# Side-chain replacements in a minibinder against a fungal dioxygenase

The target was 3-hydroxyanthranilate 3,4-dioxygenase 2 from Aspergillus clavatus: MNPMPLSPLFFATWLAENEDQLRPPVNNYCLYQGNDFILMAVGGPNERNDYHVNETEVCLQPSWCSREANEQEWFYQVKGDMLLRVVENNAFRDIPIKEGEMFLLPGNTPHNPVRFKDTIGLVMERQRPAGSRDRLRWYCTKGDHASPTIIREEVFHCSDLGTQLKPIIEQWQQDEDGRRCAECSCIADPK

The starting design was a 63-residue minibinder: GMTYAELLALKERELDQYIANYEQVQRSSDTEERAALEAENDILHDRLTEARRQRLEIAAAAQ

The two are predicted to dock like this:
């Protein structure tokens, strides 16, 4: 993790020198880790079908502390377009975020940021407090289900977004029987 | 050639098709259908890339 620079970062130059770190297998780079936020540069393709749920709340005082504020994610597309897939009101919703657009995702929203080849985005999210829990969740897309149907969910404490998800995702990809939907018996794609 | 506005409208139509194809691949278990949609999206990616290049060229020329 690099320290925060003493002077403004010229992002275009940084990209010219570092864009290869935004391609598989790494795909992302932490530009800033502030006191209460993380700013990441993220590339594509990411070839993943997991939904992420940032489900953390430590509310000691005052009573206005809320899960939604702690789980928000901000998106901005620097180059190319992305598709942010979410589950909202017990239904799948697709949100294209086009080059030059920004979007603030409300908290407590399962989301799968689908990133395509030759794209670059920025993501800002809250620093996780100690003891926080994140979830990776996979839904069935092949069965004709009335509502989003979960195949599998993994709970973990996220302390390093850049390195921690890969083993969990790889286990999902390698375990064909673990990708079987209990309701329709269809086997989900690994990515 | 095409104007900036025309290239942007083209991009919007091709992106819509690209996303629709992506979503159908996620729903389909038909190997031949998936391969055809992915091949179409390879073509659409190249077209989107070229249209973006042309839009940037027009914007630079307007300086």
């Amino acid at each position: 993790m690099n320290p925060m620079p003493l002077s403004p970062l010229f992002f275009a130059t940084w990209l010219a020198e570092n864009e290869d770190q935004l391609r598989p297998p790494v795909n992302n780079y932490c530009l800033y880790q502030g006191n209460d936020f993380i700013l990441m540069a993220v590339g594509g393709p990411n070839e993943r079908n997991d939904y992420h749920v940032n489900e953390t709340e430590v509310c000691l005082q005052p009573s206005w502390c809320s899960r939604e504020a702690n789980e928000q994610e901000w998106f901005y597309q620097v180059k190319g377009d992305m598709l942010l897939r979410v589950v909202e009101n017990n239904a799948f919703r697709d949100i294209p975020i086009k080059e030059g657009e920004m979007f603030l995702l409300p908290g407590n929203t399962p989301h799968n940021p689908v990133r395509f080849k030759d794209t670059i985005g920025l993501v800002m999210e809250r620093q996780r407090p100690a003891g926080s829990r994140d979830r990776l969740r996979w839904y069935c897309t092949k069965g004709d289900h009335a509502s989003p149907t979960i195949i599998r969910e993994e709970v973990f404490h996220c302390s390093d977004l850049g390195t921690q998800l890969k083993p969990i995702i790889e286990q999902w990809q390698q375990d064909e029987d673990g990708r079987r939907c209990a309701e329709c018996s269809c086997i989900a794609d690994p990515k | 050639g095409m104007t900036y506005a025309e290239l942007l409208a083209l991009k919007e139509r091709e992106l819509d098709q690209y996303i629709a194809n992506y979503e159908q691949v996620q729903r389909s278990s038909d190997t031949e259908e998936r391969a055809a949609l992915e091949a179409e999206n390879d073509i659409l990616h190249d077209r989107l890339t070229e249209a973006r290049r042309q839009r940037l060229e027009i914007a630079a020329a307007a300086q």

The binder's two helices and connecting loop faced a surface of strands and loops. There the target offered hydrophobic side chains (L83, P96, V114, F116) amid acidic ones (D81, D94, E99, D118, D189) and basic ones (K79, R85, K98, K117, K142). All structures and outcomes described here were computed, not measured. Each variant was made from the running best, initially the starting design, and compared with it.

## 1. R27N

Binder R27, on helix 1, only grazed target T141 and K142. With asparagine there, the design ranked lower and was set aside. N27 retained just the faint contact with T141, suggesting that side-chain reach mattered.

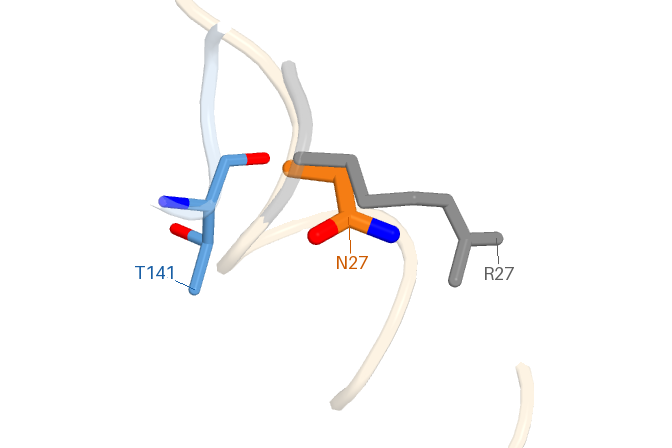
R27N near target T141, with the old side chain gray, the new one orange and the target blue. Dashes in these pictures mark polar contacts in a single prediction; the discussion ignores those that don't recur across predictions.

## 2. R52D

On helix 2, binder R52 lay against target K79 and formed a salt bridge with E99. Aspartate was predicted to destabilize the complex severely. No reliable binding arrangement emerged, probably because a short acid would lose the bridge and repel E99.

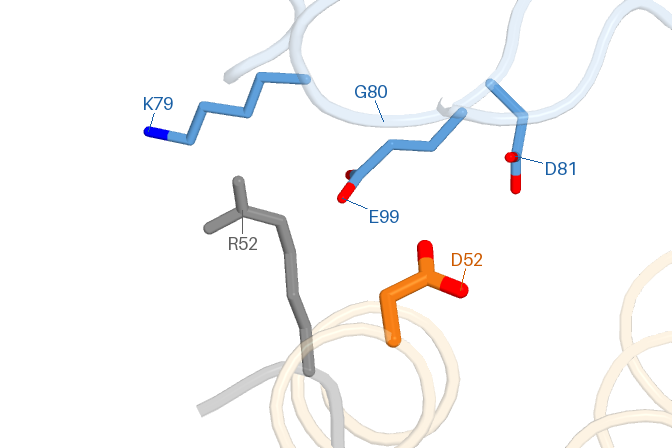
R52D with target K79, G80, D81 and E99.

## 3. L15H

Binder L15, on helix 1, rested against target D81 and K98. The calculation strongly disfavored histidine. H15 contacted D81 and F116 but not K98, and binder I19 lost target P96. The rigid, polar ring may have fitted poorly into leucine's space and shifted the helix.

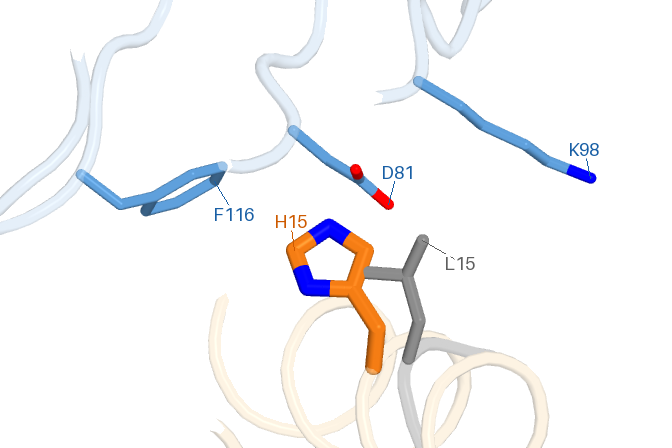
L15H among target D81, K98 and F116.

## 4. V25E + Q26H + H45D

Binder V25 brushed target K142 and D189, while binder Q26 had a backbone hydrogen bond with T141. On helix 2, H45 lay against target K117 and hydrogen-bonded to D118. Predicted binding was sharply reduced, and the binder could not be placed reliably. Repulsion between D45 and target D118 was plausible, although no replacement was tested alone.

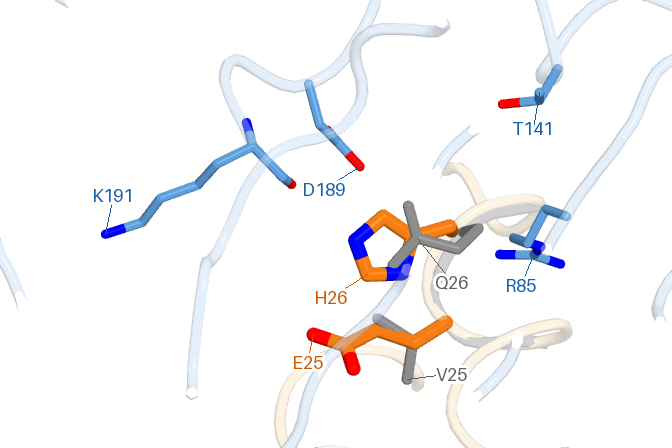
Q26H and V25E with target R85, T141, D189 and K191.

## 5. Y22I

Binder Y22, on helix 1, covered target L83, V114 and F116. The isoleucine variant ranked far lower and had no dependable docking position. Hydrophobicity alone seemed insufficient, since a compact, branched side chain cannot reproduce a broad aromatic face.

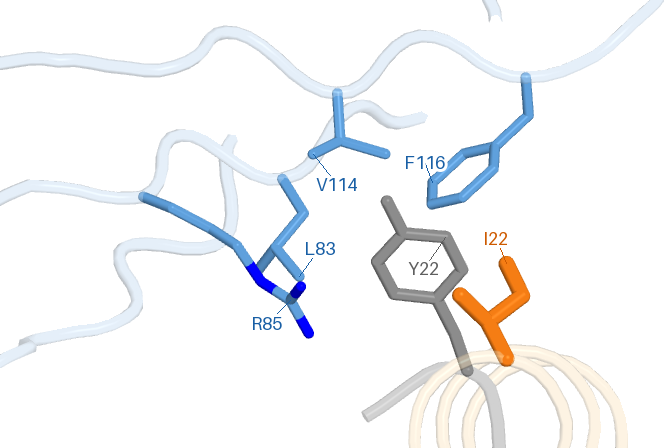
Y22I beside target L83, R85, V114 and F116.

## 6. V25R

Late in helix 1, binder V25 made only glancing contact with target K142 and D189. Arginine improved predicted binding, and this variant became the running best. R25 merely skimmed K142, so the contacts did not explain the gain.

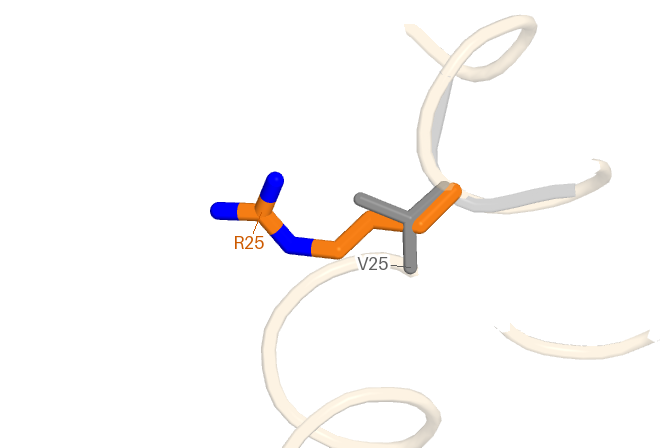
V25R, with no target residue near enough to be drawn.

## 7. S29N + D42E + L48K

In the binder's loop, S29 lightly touched target K142, whereas D42 and L48 on helix 2 had no lasting target partners. The calculation favored the combination, and all three replacements were carried forward.

N29 settled against K142, E42 formed a salt bridge with target K117, and K48 grazed target D81. Binder Y22 also regained an intermittent contact with target L83. Glutamate's extra reach may have helped, but the credit could not be divided.

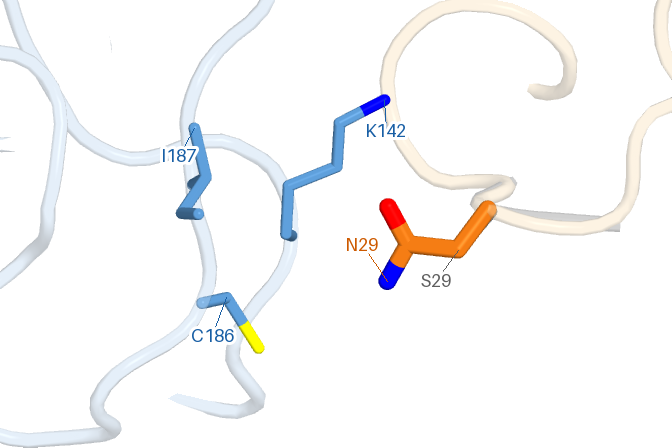
S29N with target K142, C186 and I187.

## 8. Y18V + H45Y + R55H

Binder Y18 leaned on target F116, binder H45 engaged K117 and D118, and binder R55 had no consistent partner. Together, the replacements were predicted to destabilize the complex greatly.

V18 still met F116. Y45 reached F116 and hydrogen-bonded to the K117 backbone but lost D118, and binder K11's salt bridge with target D81 disappeared. Those losses, or the smaller side chain at position 18, could have been responsible.

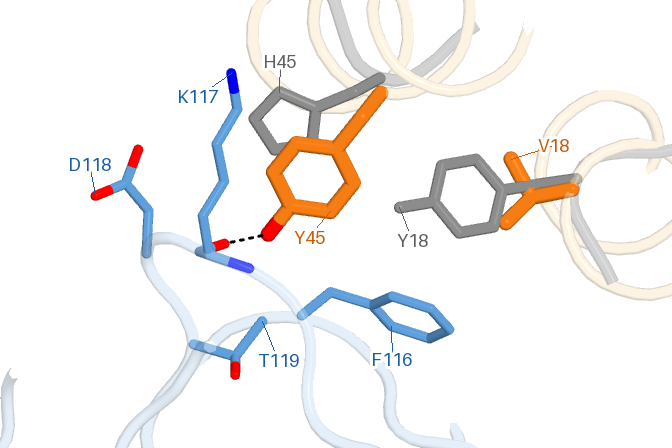
H45Y and Y18V with target F116, K117, D118 and T119.

## 9. Y22W + Q26R + N29D

Binder Y22 sat on target L83, V114 and F116, binder Q26 had backbone hydrogen bonds with T141 and K142, and binder N29 rested on K142. This variant ranked far below the running best.

W22 traded L83 for target R85, R26 lost the backbone bonds and brought its positive charge near R85, and D29 hardly reached K142. Binder I19 also left target L83 and P96. Crowding and repulsion were both possible causes.

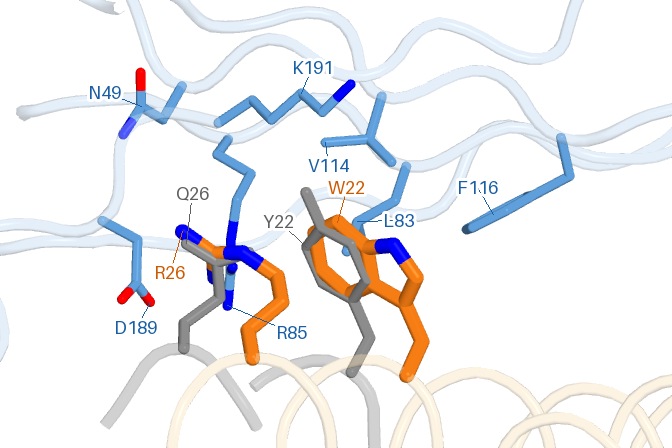
Y22W and Q26R with target residues including L83, R85, V114 and F116.

## 10. R27Q

Binder R27 sat at the fringe of target T141 and K142. Glutamine reduced predicted binding. Q27 kept both faint contacts, while binder N29 gained a hydrogen bond to K142 and Y22 lost target L83. The contacts gave no clear explanation, though both amides tried here were smaller than arginine.

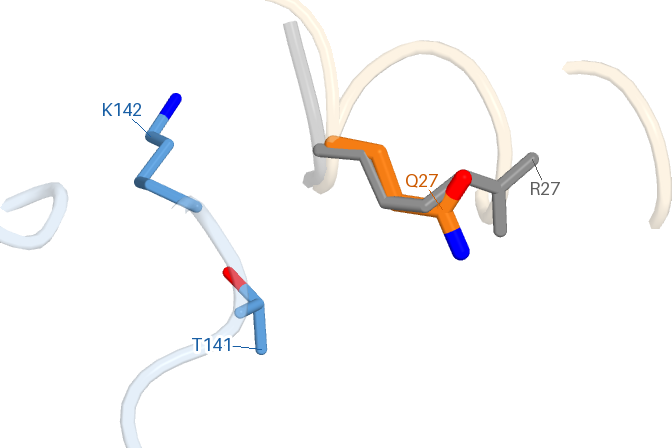
R27Q beside target T141 and K142.

## 11. E12N

Binder E12, on helix 1, lay along target K98 and formed a salt bridge with it. Asparagine was slightly favored and entered the running best. N12 kept the contact without the charge pair, and binder K11 nestled against target D81. The bridge may have been worth little, as is common for those exposed to water.

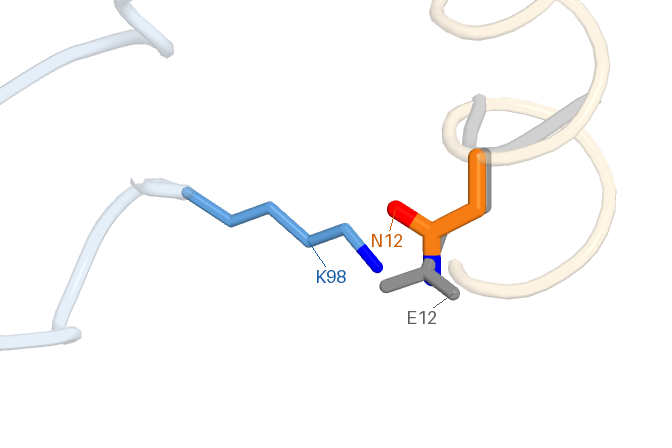
E12N next to target K98.

## 12. R52M

Binder R52 contacted target K79 and paired with E99. With methionine, predicted binding was greatly reduced, and no trustworthy pose was found. Since a long neutral chain fared poorly, as the acid had, arginine's charged tip probably mattered.

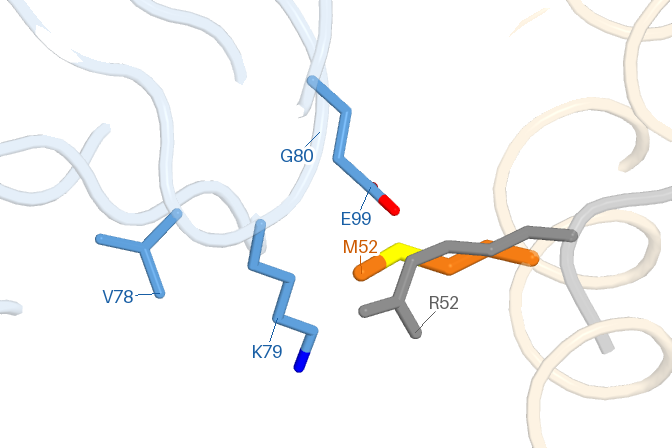
R52M with target V78, K79, G80 and E99.

## 13. Y22A + E23F + N29Q

Binder Y22 covered target V114 and F116, binder E23 sat near the similarly charged D94, and binder N29 met K142. The combination was heavily disfavored.

A22 made no lasting contact, and F23 and Q29 only brushed the target. Binder Q26 and S28 lost their backbone bonds with K142, and H45 its bond to target D118. Removing the aromatic ring was a likely contributor, given the Y22I result.

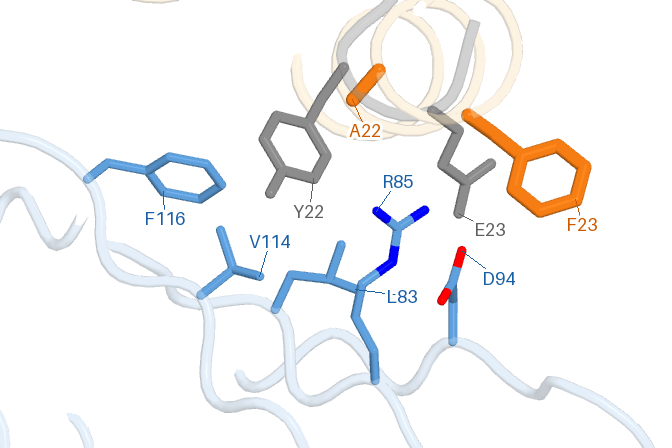
Y22A and E23F with target L83, R85, D94, V114 and F116.

## 14. N29D

Binder N29 rested against target K142. Aspartate was predicted to destabilize the complex. D29 formed a salt bridge with K142, but binder Q26 and S28 lost their backbone hydrogen bonds with that residue. The new charge pair apparently came at the cost of a better loop geometry.

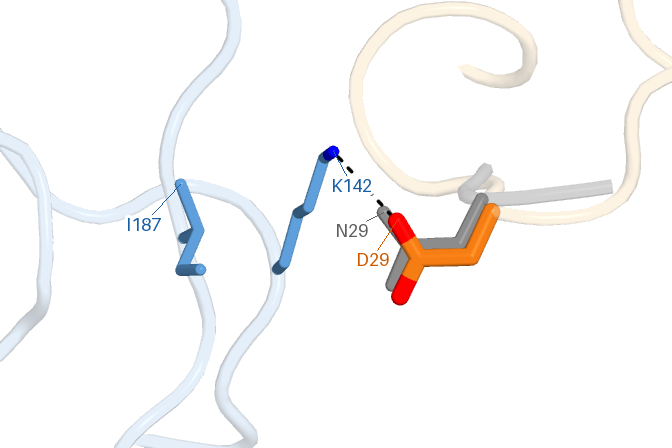
N29D near target K142 and I187.

## 15. N12Q + N29W + R52D

Binder N12 touched target K98, binder N29 touched K142, and binder R52 met K79 and bridged to E99. The variant ranked much lower, with a placement too uncertain to interpret. R52D, damaging by itself earlier, could have sufficed, leaving the other two effects unknown.

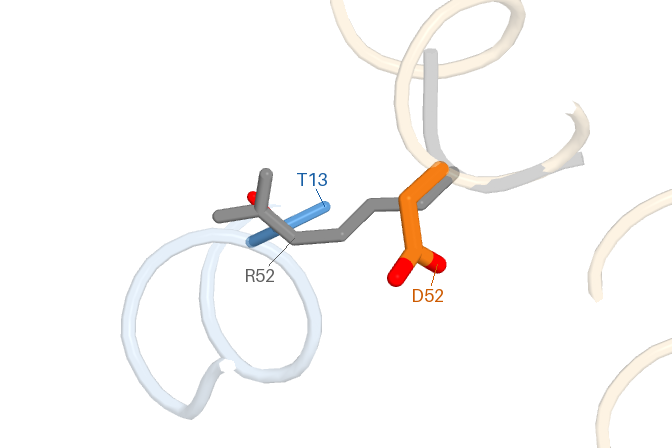
R52D, with the old binder overlaid on the new pose and target T13 drawn.

## 16. E23K

On helix 1, binder E23 held its negative charge near target D94. Lysine was predicted to stabilize the complex and joined the running best. K23 lay against D94 and formed a salt bridge, so the gain likely came from turning repulsion into attraction.

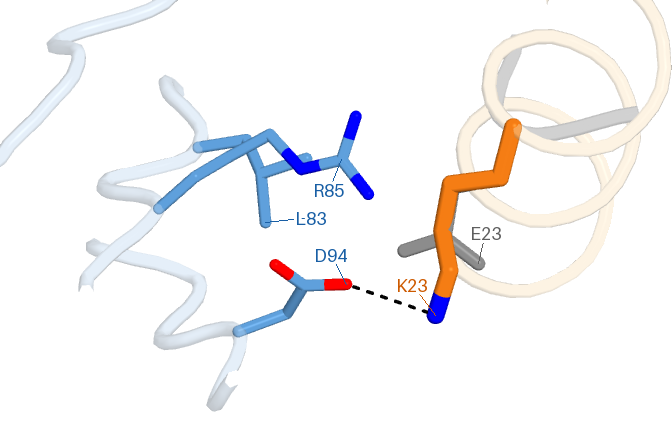
E23K with target L83, R85 and D94.

## 17. R27Y

Binder R27 made marginal contact with target T141 and K142. Tyrosine left predicted binding essentially unchanged, and arginine was retained. Y27 rested on T141, while binder Q26 lost a hydrogen bond to target R85. These changes may have offset each other, with tyrosine supplying bulk that the amides lacked.

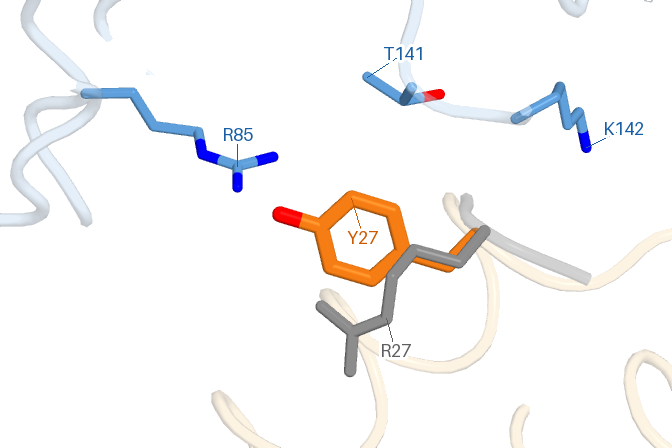
R27Y beside target R85, T141 and K142.

## The final design and what the target favors

Variant 16 was the best overall: GMTYAELLALKNRELDQYIANYKQRQRSNDTEERAALEAENEILHDRKTEARRQRLEIAAAAQ

It carried E12N + E23K + V25R + S29N + D42E + L48K, ranked far higher than the start, and had a confidently predicted interface.

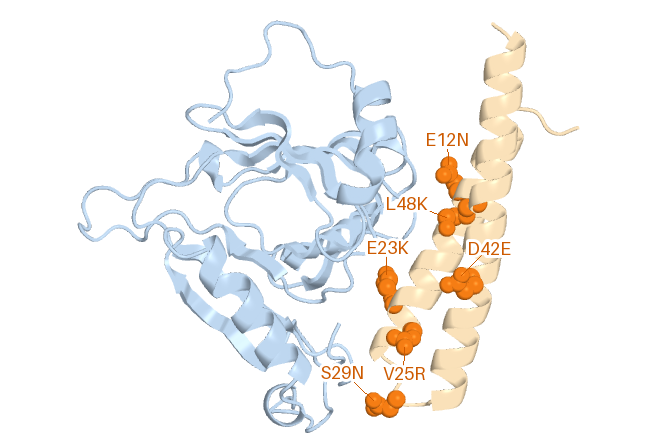
The final complex, with the target pale blue, the binder pale orange and side chains that differ from the start as orange spheres.

The predictions favored a hydrophobic face on binder helix 1: leucine at 15 against target D81 and K98, and tyrosine at 22 over V114 and F116. Binder Y18 and I19 completed that face, though neither was tested alone. Around it they favored complementary charges, especially arginine at 52 for target E99 and lysine at 23 for target D94. Binder K11, R34, E42 and H45 also paired with target D81, D189, K117 and D118, respectively, but their separate contributions were unresolved.

Near the binder's loop, the calculations preferred arginine at 25, a large residue at 27, and intact backbone hydrogen bonds with target T141 and K142. Position 12 needed no charge. Choices to avoid were aspartate or methionine at 52, histidine at 15, loss of the ring at 22, amides at 27, and aspartate at 29, even though it added a salt bridge.